Engineer: The target is a tetratricopeptide repeat protein from Bacillota, and the site on it is awkward. Most of it lies on helices and is rich in acid: Glu22, Glu25, Glu26, Asp42, Asp45 and Asp46. But Lys43 and Arg47 sit among those acids, and beside them is a less polar patch around Ala50, Leu52, Gly53 and Trp54. A binder has to answer both charge and grease. The binder here is an antibody Fv, a heavy-chain and a light-chain variable domain, with each chain numbered sequentially from its first residue.
Target sequence: MTKEQFKEALVEKIGGTSFGDEIIEELTVDFDPQKYAQNAKDKLDDRTGAILGWAHKYYENGEYAKAAAEYEKACVVMKALEAIK
Starting heavy-chain and light-chain sequences: VH: EVQLQESGPSLVKPSQTLSLTCSVTGVSIRGDIVNWIRKFPGNKFEYMGYITSSGSSSYNPSLKSRISFTRDTSKNQFYLKLNSVTTEDTATYYCAIRGGLIWGAGTTVTVSS VL: DVVMTQSPVSLPVSLGDQASISCRSSQSLLNIFGNNQLHWFLQKPGQSPKLLIYKASNRASGVPDRFSGSGSGTDFTFKISRVEAEDLGVYFCFQNFMVPITFGGGTKLEIK

In silico complex, binder last:
Amino acid sequence: MTKEQFKEALVEKIGGTSFGDEIIEELTVDFDPQKYAQNAKDKLDDRTGAILGWAHKYYENGEYAKAAAEYEKACVVMKALEAIK
Amino acid sequence: EVQLQESGPSLVKPSQTLSLTCSVTGVSIRGDIVNWIRKFPGNKFEYMGYITSSGSSSYNPSLKSRISFTRDTSKNQFYLKLNSVTTEDTATYYCAIRGGLIWGAGTTVTVSS
Amino acid sequence: DVVMTQSPVSLPVSLGDQASISCRSSQSLLNIFGNNQLHWFLQKPGQSPKLLIYKASNRASGVPDRFSGSGSGTDFTFKISRVEAEDLGVYFCFQNFMVPITFGGGTKLEIK
């Protein structure tokens, strides 16, 4: 898979929002044809930790709209994973 | 080969600001979240927070009033500032990416008169 | 915050013995990708953390096969099949399932 093919797959799944475009940049900037899939999975695992940590804090504080926004980011991460598989 | 290396002063006086640099080679800092972690004497770790690949920061609430993260993408470096230090801030400071799967070497900072 | 409980605090062994270290989390560490976000590292005095096992059971590059990890959800075990002198030091588990990243209290592996 080329960098262009990988980027196109990501744009199809998650492109067009500020967060989705941030993830596309994060996953493509250091593209390596042999390691890109594992690198992307490791980076998305890290992002998931940040997303879940904030969702939990917002939920515990009763800030449910903000918690929901974090869960929407988790959906973006899951869709990005489909472009890697 | 991805490498992270922390640098800064080894000794800081109480009430001063601690400034540390995380230098990254092998990957662009635009491609990773960077975590800052410190280890106190006695084998206790504290997560300090992170800075995202786009430059947004999130801090441990225990440090929020005193800590800031910045970066310089042209130098491929991340920076930590911790204000108003006390002897309780004596620790080894680490930067880490990939959720702690890749660590820097660590830099030891002593806060002492 | 996820609380990590690691035992024992000290593990005296003879060279060639098996060593076993337990790590428990206050909630499941199995994430939406199916990964147990529990990792093990060794730290010797004056050295950086050396990652040994990641995602519960995967050996990091260059780590001898006498090191292994197992477990899922909330209960995790780290084992050394035959302890060598170079294995002495303090072992830690940590989780990155969610921020803040949190750590076990450490297990000092030492000669009895």

Analyst: Nothing here is measured. Both the structures and the effect of each change are computed, inferred from how a structure prediction model rates the interface. Each variant is compared with the working design, which at first is the starting sequence. It changes only when a variant is predicted to do better.

Engineer: Take heavy-chain Ser53Leu, in CDR-H2, together with light-chain Asn96Leu, in CDR-L3. What happens?

Analyst: Predicted affinity decreases, so the working design stays as it is. Heavy-chain Ser53 hydrogen-bonds to the target's Glu26 and Arg47, while Leu53 hardly meets Glu26. A likely reason is that leucine's side chain cannot hydrogen-bond to these charged neighbors. Light-chain residue 96 has only a marginal contact with Gly49 in either form.

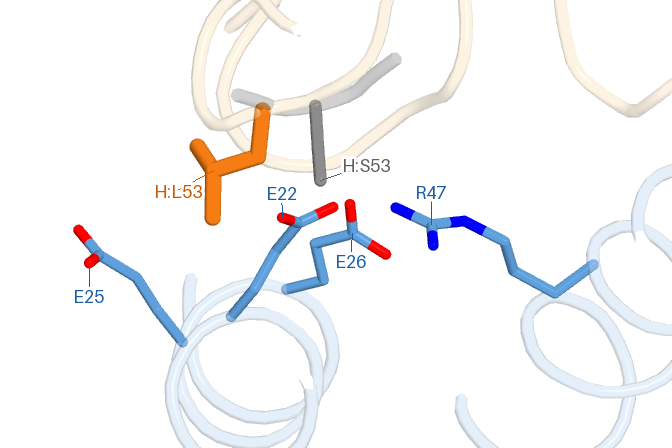
Heavy-chain Ser53Leu near the target's Glu22, Glu25, Glu26 and Arg47, with the old side chain gray, the new one orange and target residues blue. In every panel, a dashed line is a polar contact in that particular model; some don't hold up in repeat predictions, and the text doesn't count them.

Engineer: Now two heavy-chain mutations: Arg30His in CDR-H1 and Ser53Asp in CDR-H2.

Analyst: This variant is predicted to bind much more weakly, and neither mutation is kept. Arg30 forms a salt bridge with the target's Glu25 and lies against Val29. His30 still touches Val29, and Asp30 too, but the salt bridge is gone. Asp53 keeps no steady contact where Ser53 had hydrogen bonds. The probable problem is charge: the pair removes a positive group and adds a negative one beside glutamates.

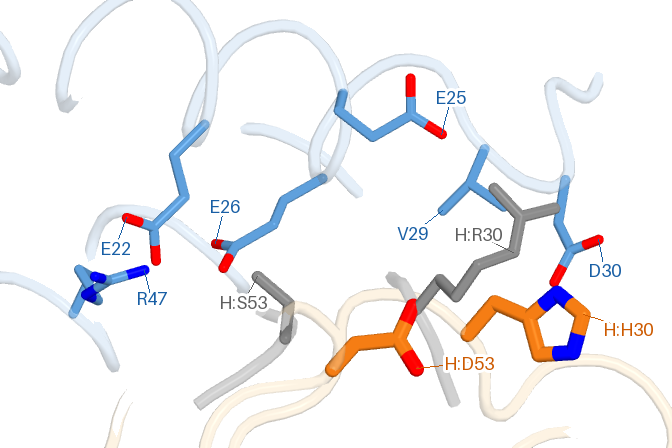
Heavy-chain Arg30His and Ser53Asp, drawn with the target's Glu22, Glu25, Glu26, Val29, Asp30 and Arg47.

Engineer: On the light-chain, consider Gln37Arg in CDR-L1 with Val99Pro in CDR-L3.

Analyst: Predicted affinity increases, and both mutations enter the working design. Gln37 only rests against the target's Asp45, whereas Arg37 forms salt bridges with Asp45 and Asp46. Val99 pairs backbone to backbone with Gly49; Pro99 gives that up, and its backbone hydrogen-bonds to Lys57 instead. The new opposite-charge contacts plausibly help, but the two mutations arrive together, so their shares are unknown.

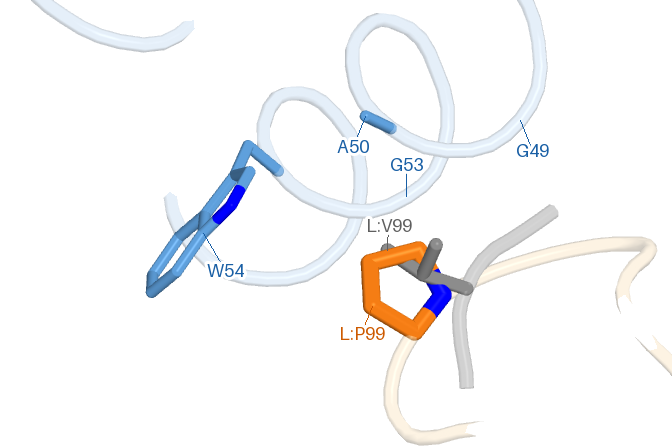
Light-chain Val99Pro beside the target's Gly49, Ala50, Gly53 and Trp54.

Engineer: With those in place, what do heavy-chain Ser28Asn and Gly31Pro do? Both sit in CDR-H1.

Analyst: The predicted loss is large, and the working design is unchanged. The backbone of Ser28 hydrogen-bonds to the target's Asp30, and that of Gly31 to Lys43. Asn28 and Pro31 hold no steady contact, and the whole binding pose shifts. My inference is that rigid proline cannot adopt the loop shape that flexible glycine allows.

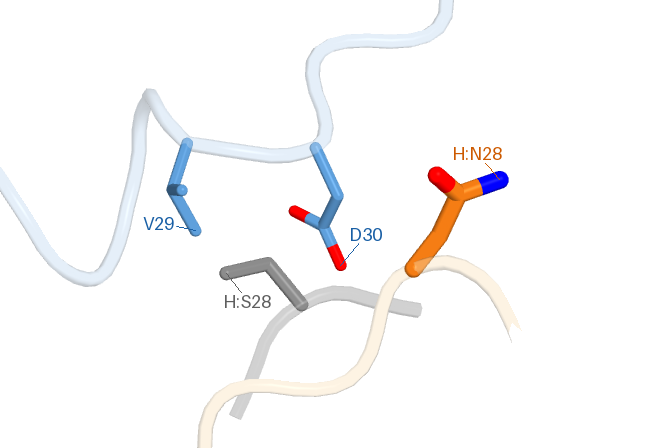
Heavy-chain Ser28Asn near the target's Val29 and Asp30.

Engineer: And heavy-chain Gly31Asp combined with Ser58Met, the latter in CDR-H2?

Analyst: Again the variant is predicted to bind far more weakly, so it is set aside. Met58 does gain packing on the target's Trp54, which Ser58 only grazes in the working design. Asp31, however, replaces the backbone hydrogen bond to Lys43 with contacts to Glu26 and Val29, and it sits close to Asp30. Repulsion between like charges is a reasonable explanation.

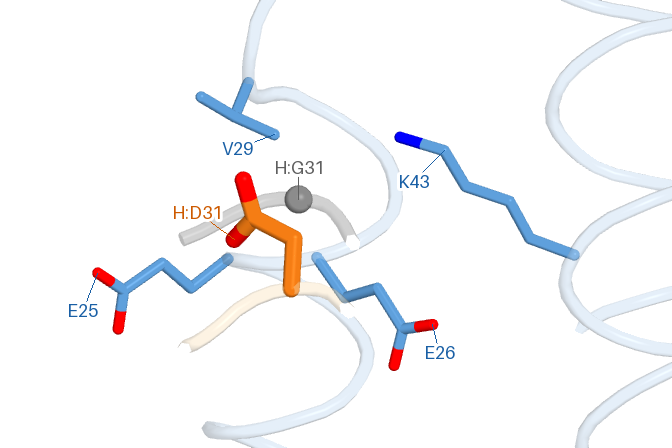
Heavy-chain Gly31Asp with the target's Glu25, Glu26, Val29 and Lys43.

Engineer: Suppose position 58 becomes leucine instead, with Arg30Gly alongside, both on the heavy-chain.

Analyst: Predicted affinity decreases, though less drastically, and neither Arg30Gly nor Ser58Leu is adopted. Leu58 packs on Trp54 of the target. Gly30 has no side chain to replace arginine's salt bridge with Glu25, and only grazes Glu25, Glu26 and Val29. Losing that charge pair probably costs more than the extra packing returns, although the trial does not separate the two.

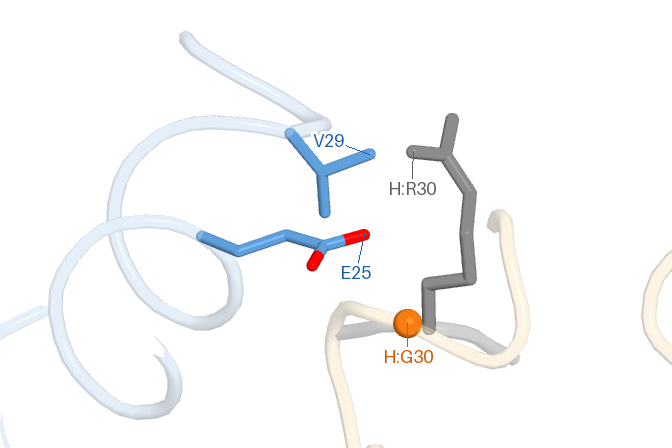
Heavy-chain Arg30Gly and the target's Glu25 and Val29.

Engineer: What about heavy-chain Ile33Lys in CDR-H1 with Ser57Thr in CDR-H2?

Analyst: This one is predicted to bind more tightly, and the working design takes on both mutations. Ile33 packs on the target's Arg47. Lys33 keeps that contact and adds a salt bridge with Asp46, an attraction isoleucine cannot offer. Residue 57 has no steady target contact before or after, so the contacts point to position 33, but no variant tests it alone.

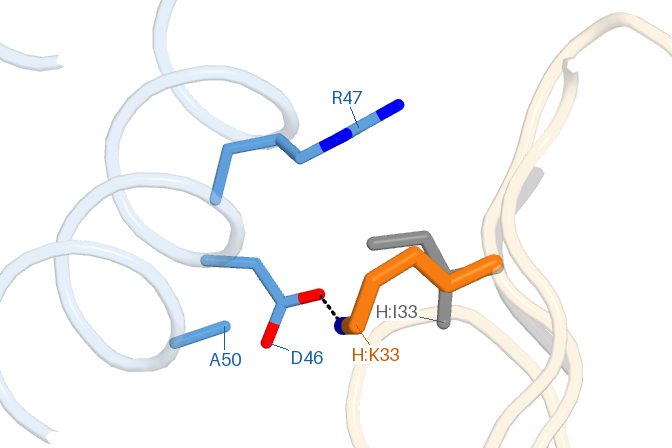
Heavy-chain Ile33Lys by the target's Asp46, Arg47 and Ala50.

Engineer: Next, heavy-chain Leu101Lys in CDR-H3, paired with light-chain Asn35Ser in CDR-L1.

Analyst: Predicted affinity increases, and both mutations carry forward. Leu101 has no steady contact with the target; Lys101 packs on Asp42 and forms a salt bridge with it. Light-chain Asn35 gives up its hydrogen bond to Asp45, since Ser35 does not reach a steady contact. The new charge pair may outweigh that loss. Elsewhere, heavy-chain Asn35 now hydrogen-bonds to Asp46.

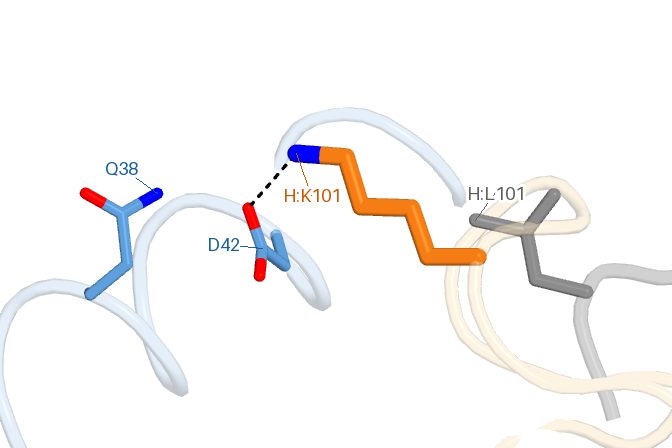
Heavy-chain Leu101Lys facing the target's Gln38 and Asp42.

Engineer: Then consider taking both heavy-chain lysines away: Lys33Leu and Lys101Ser.

Analyst: The result is a predicted drop in affinity, and the lysines stay. Leu33 only brushes the target's Asp46 and Arg47, and Ser101 has no steady contact. Both salt bridges, to Asp46 and Asp42, disappear, which is the likeliest reason. The hydrogen bond from heavy-chain Asn35 to Asp46 goes as well.

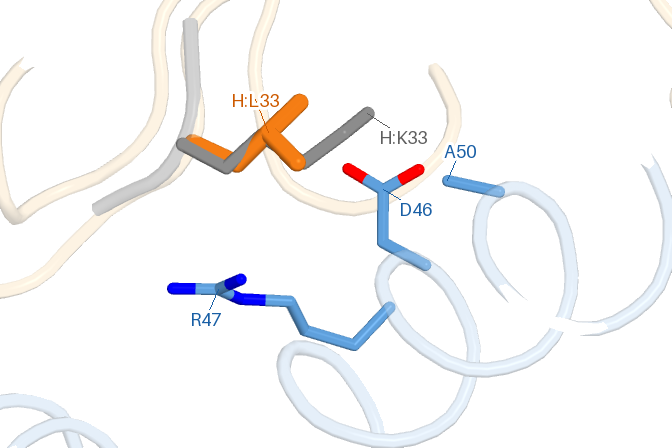
Heavy-chain Lys33Leu alongside the target's Asp46, Arg47 and Ala50.

Engineer: Back in CDR-H1, how do heavy-chain Ser28Gly and Arg30Asp fare together?

Analyst: Badly: the variant is predicted to bind far more weakly, and the working design stands. The model no longer settles on a trustworthy arrangement, so no new contacts can be read. In the working design, Arg30 pairs with the target's Glu25 and Ser28 bonds to Asp30 through its backbone. Asp30 on the heavy-chain would put negative charge where Arg30 meets a glutamate, a plausible source of trouble.

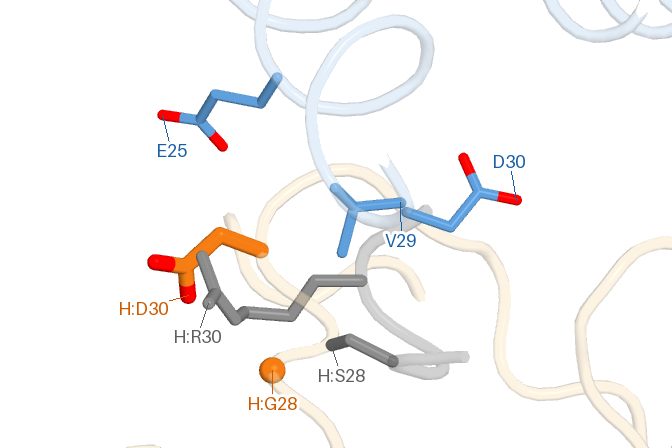
Heavy-chain Ser28Gly and Arg30Asp, shown with the target's Glu25, Val29 and Asp30.

Engineer: A milder change at heavy-chain position 53 is Ser53Thr. Pair it with light-chain Pro100Ala in CDR-L3.

Analyst: It is predicted to bind more weakly, and the working design keeps Ser53 and Pro100. Yet Thr53 retains the hydrogen bonds to the target's Glu26 and Arg47, and the packing on Glu26. Pro100 barely meets Lys57, and Ala100 loses even that. Some hydrogen bonds vanish elsewhere, including the one from light-chain Pro99's backbone to Lys57, but the contacts at the mutated positions do not explain why.

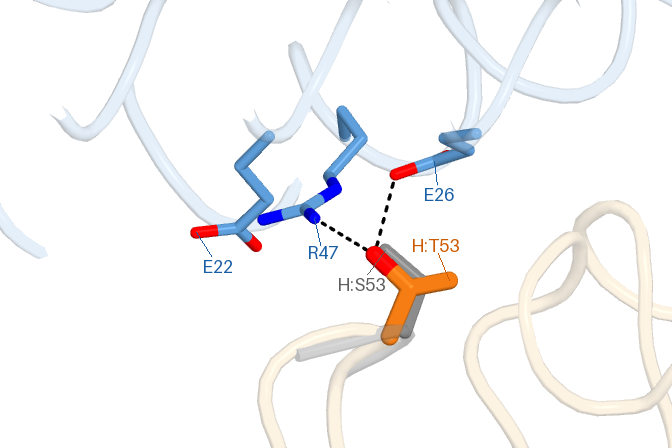
Heavy-chain Ser53Thr near the target's Glu22, Glu26 and Arg47.

Engineer: Now heavy-chain Asp32Pro in CDR-H1 with Ser54Lys in CDR-H2. The lysine would face Glu22.

Analyst: Even so, the predicted loss of affinity is large, and neither mutation is kept. Ser54 hydrogen-bonds to the target's Glu22 and packs on it, while Asp32 makes only a slight contact with Lys43. The variant's placement is too uncertain to show what Lys54 does. Proline's rigidity may disturb CDR-H1, but the two mutations cannot be told apart.

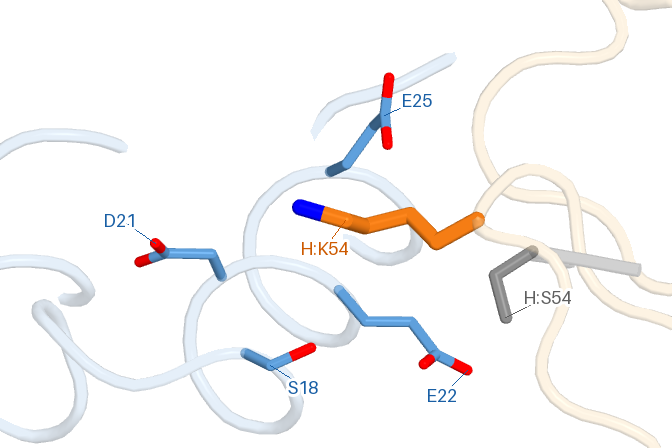
Heavy-chain Ser54Lys with the target's Ser18, Asp21, Glu22 and Glu25.

Engineer: What if heavy-chain Ser58Leu returns, this time with light-chain Pro99Tyr?

Analyst: The variant is predicted to bind much more weakly, so Ser58 and Pro99 remain. Leu58 trades a hydrogen bond to the target's Trp54 for packing on it. Tyr99 gains a hydrogen bond to Asp46 and backbone pairing with Gly49, but loses the backbone bond to Lys57. The pose shifts and several CDR-H1 contacts go. Tyrosine's bulk may force that movement, though the leucine could contribute.

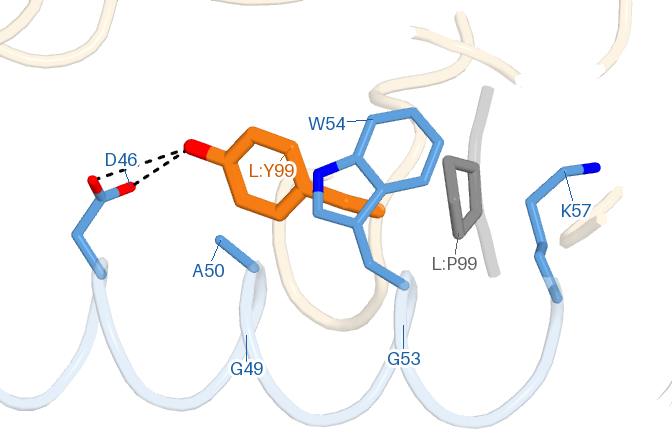
Light-chain Pro99Tyr among the target's Asp46, Gly49, Ala50, Gly53, Trp54 and Lys57.

Engineer: Try a positive residue at heavy-chain position 31: Gly31Arg, with light-chain Ile32Ala in CDR-L1.

Analyst: Predicted affinity falls sharply, and the working design is unchanged. Gly31 offers its backbone to the target's Lys43, and light-chain Ile32 packs on Leu52 and Tyr71. No reliable pose emerges for the variant, so its own contacts stay unknown. Arginine's size in place of glycine is one likely obstacle; alanine's smaller greasy surface could add to it.

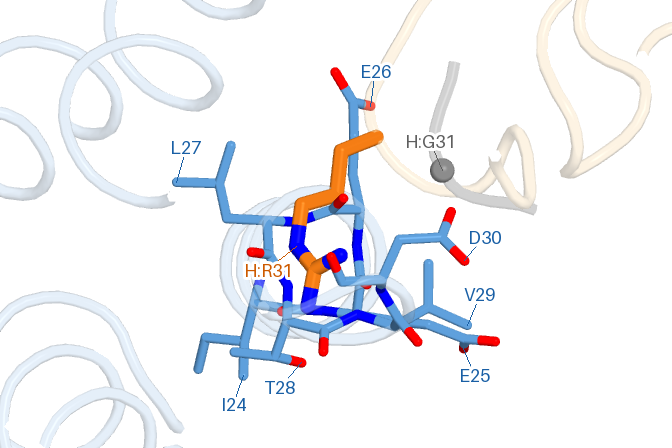
Heavy-chain Gly31Arg, with the variant laid onto the earlier design's pose, near the target's Ile24, Glu25, Glu26, Leu27, Thr28, Val29 and Asp30.

Engineer: Two aromatic positions next: heavy-chain Tyr50Phe in CDR-H2 and light-chain Phe97Gly in CDR-L3.

Analyst: Predicted affinity is essentially unchanged, and the working design keeps Tyr50 and Phe97. Phe50 packs on the target's Ala50 just as Tyr50 does, which fits the close similarity of the two rings. Phe97 packs on His56, while Gly97 barely reaches Gly53. Losing that contact has no clear predicted cost in this pairing.

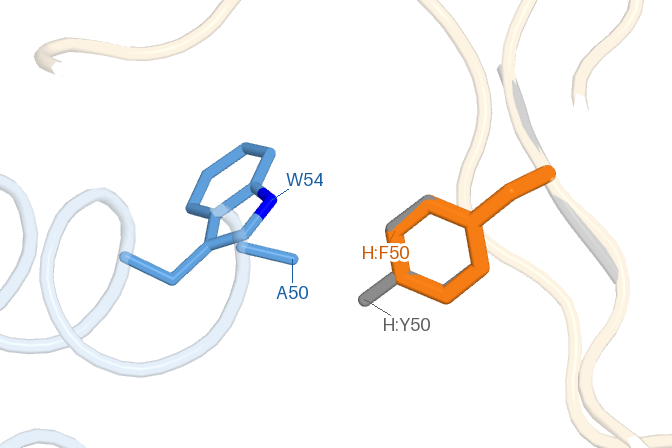
Heavy-chain Tyr50Phe beside the target's Ala50 and Trp54.

Engineer: In CDR-H3, take heavy-chain Arg98Leu with its neighbor Gly99Ala.

Analyst: The variant is predicted to bind far more weakly and is not adopted. Arg98 hydrogen-bonds to the target's Asn39 and packs on Asp42 and Lys43, despite sharing lysine's charge. Gly99 hydrogen-bonds to Asp46 through its backbone. With the mutations, the model loses confidence in the pose. Leucine cannot replace arginine's polar contacts, a likely part of the loss, but Gly99Ala may matter too.

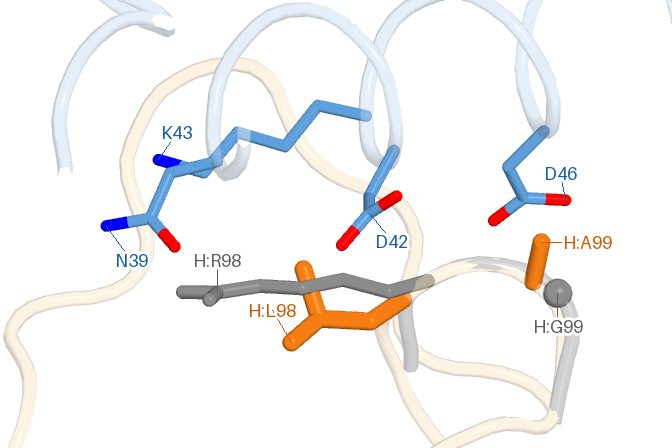
Heavy-chain Arg98Leu and Gly99Ala, with the variant laid onto the earlier design's pose, and the target's Asn39, Asp42, Lys43 and Asp46.

Engineer: Heavy-chain Gly31Leu with light-chain Pro99Ala?

Analyst: Predicted affinity drops heavily, and both original residues stay. Leu31 has no steady contact, so the backbone bond to the target's Lys43 is lost. Ala99 still packs on Gly53 and Trp54 but no longer reaches Lys57. The pose shifts, and Lys33 loses its packing on Asp46. A bulky side chain at position 31 probably does not suit this tight loop, though Pro99Ala may contribute.

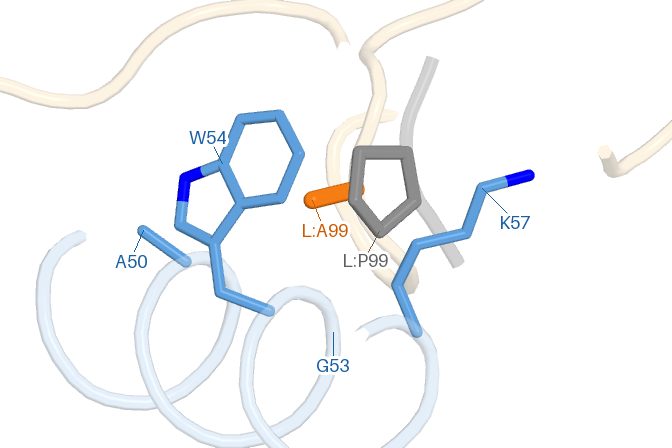
Light-chain Pro99Ala with the target's Ala50, Gly53, Trp54 and Lys57.

Engineer: And heavy-chain Lys33Ile with light-chain Arg37Ala?

Analyst: It is predicted to bind much more weakly, so the working design retains Lys33 and Arg37. Ile33 returns to packing on the target's Arg47 without the salt bridge to Asp46. Ala37 has no steady contact, where Arg37 has a salt bridge with Asp45 and a side-chain hydrogen bond to its backbone. Removing two positive groups from an acidic surface is the likely reason.

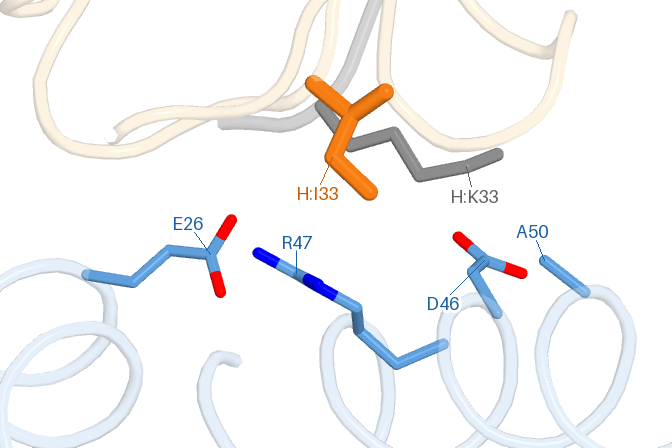
Heavy-chain Lys33Ile near the target's Glu26, Asp46, Arg47 and Ala50.

Engineer: So which design stands as the overall best?

Analyst: The one carrying heavy-chain Ile33Lys, Ser57Thr and Leu101Lys, with light-chain Asn35Ser, Gln37Arg and Val99Pro. It is predicted to bind far more tightly than the starting design.
Best design, heavy-chain and light-chain sequences: VH: EVQLQESGPSLVKPSQTLSLTCSVTGVSIRGDKVNWIRKFPGNKFEYMGYITSSGSTSYNPSLKSRISFTRDTSKNQFYLKLNSVTTEDTATYYCAIRGGKIWGAGTTVTVSS VL: DVVMTQSPVSLPVSLGDQASISCRSSQSLLNIFGSNRLHWFLQKPGQSPKLLIYKASNRASGVPDRFSGSGSGTDFTFKISRVEAEDLGVYFCFQNFMPPITFGGGTKLEIK

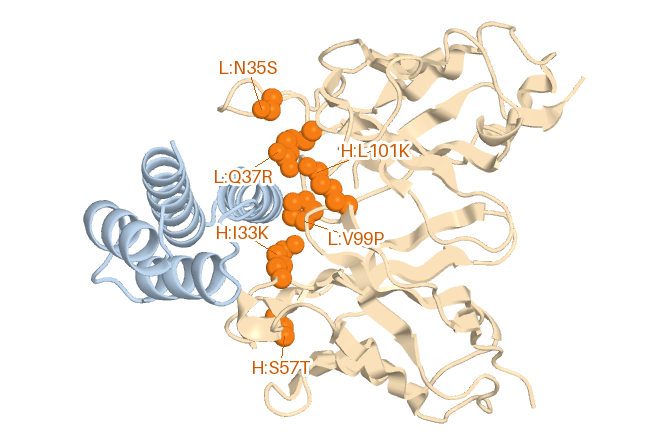
The whole final complex, with the target pale blue, the binder pale orange and the side chains that differ from the start as orange spheres.

Engineer: What does this target want from a binder?

Analyst: The predictions favor positive side chains set against its acids: heavy-chain Arg30 by Glu25, Lys33 by Asp46 and Lys101 by Asp42, and light-chain Arg37 by Asp45. Variants that remove these charges all lose, though always with a second mutation present. At heavy-chain position 31 the predictions favor glycine: proline, aspartate, arginine and leucine all come with large losses, each alongside another mutation. Heavy-chain Ser53 is best left as a small polar residue, and even threonine does not help in its one pairing. Heavy-chain Arg98 and Gly99 also look worth keeping, though they are only tested together.

On the less polar side, light-chain Pro99 suits the surface near Trp54 and Lys57 better than tyrosine or alanine in the pairings tried. Heavy-chain Tyr50 and light-chain Phe97 seem more tolerant. What to avoid is negative charge near the glutamates, bulk or rigidity in CDR-H1, and trust in grease alone: larger residues at heavy-chain position 58 pack on Trp54, yet no variant containing one is predicted to improve.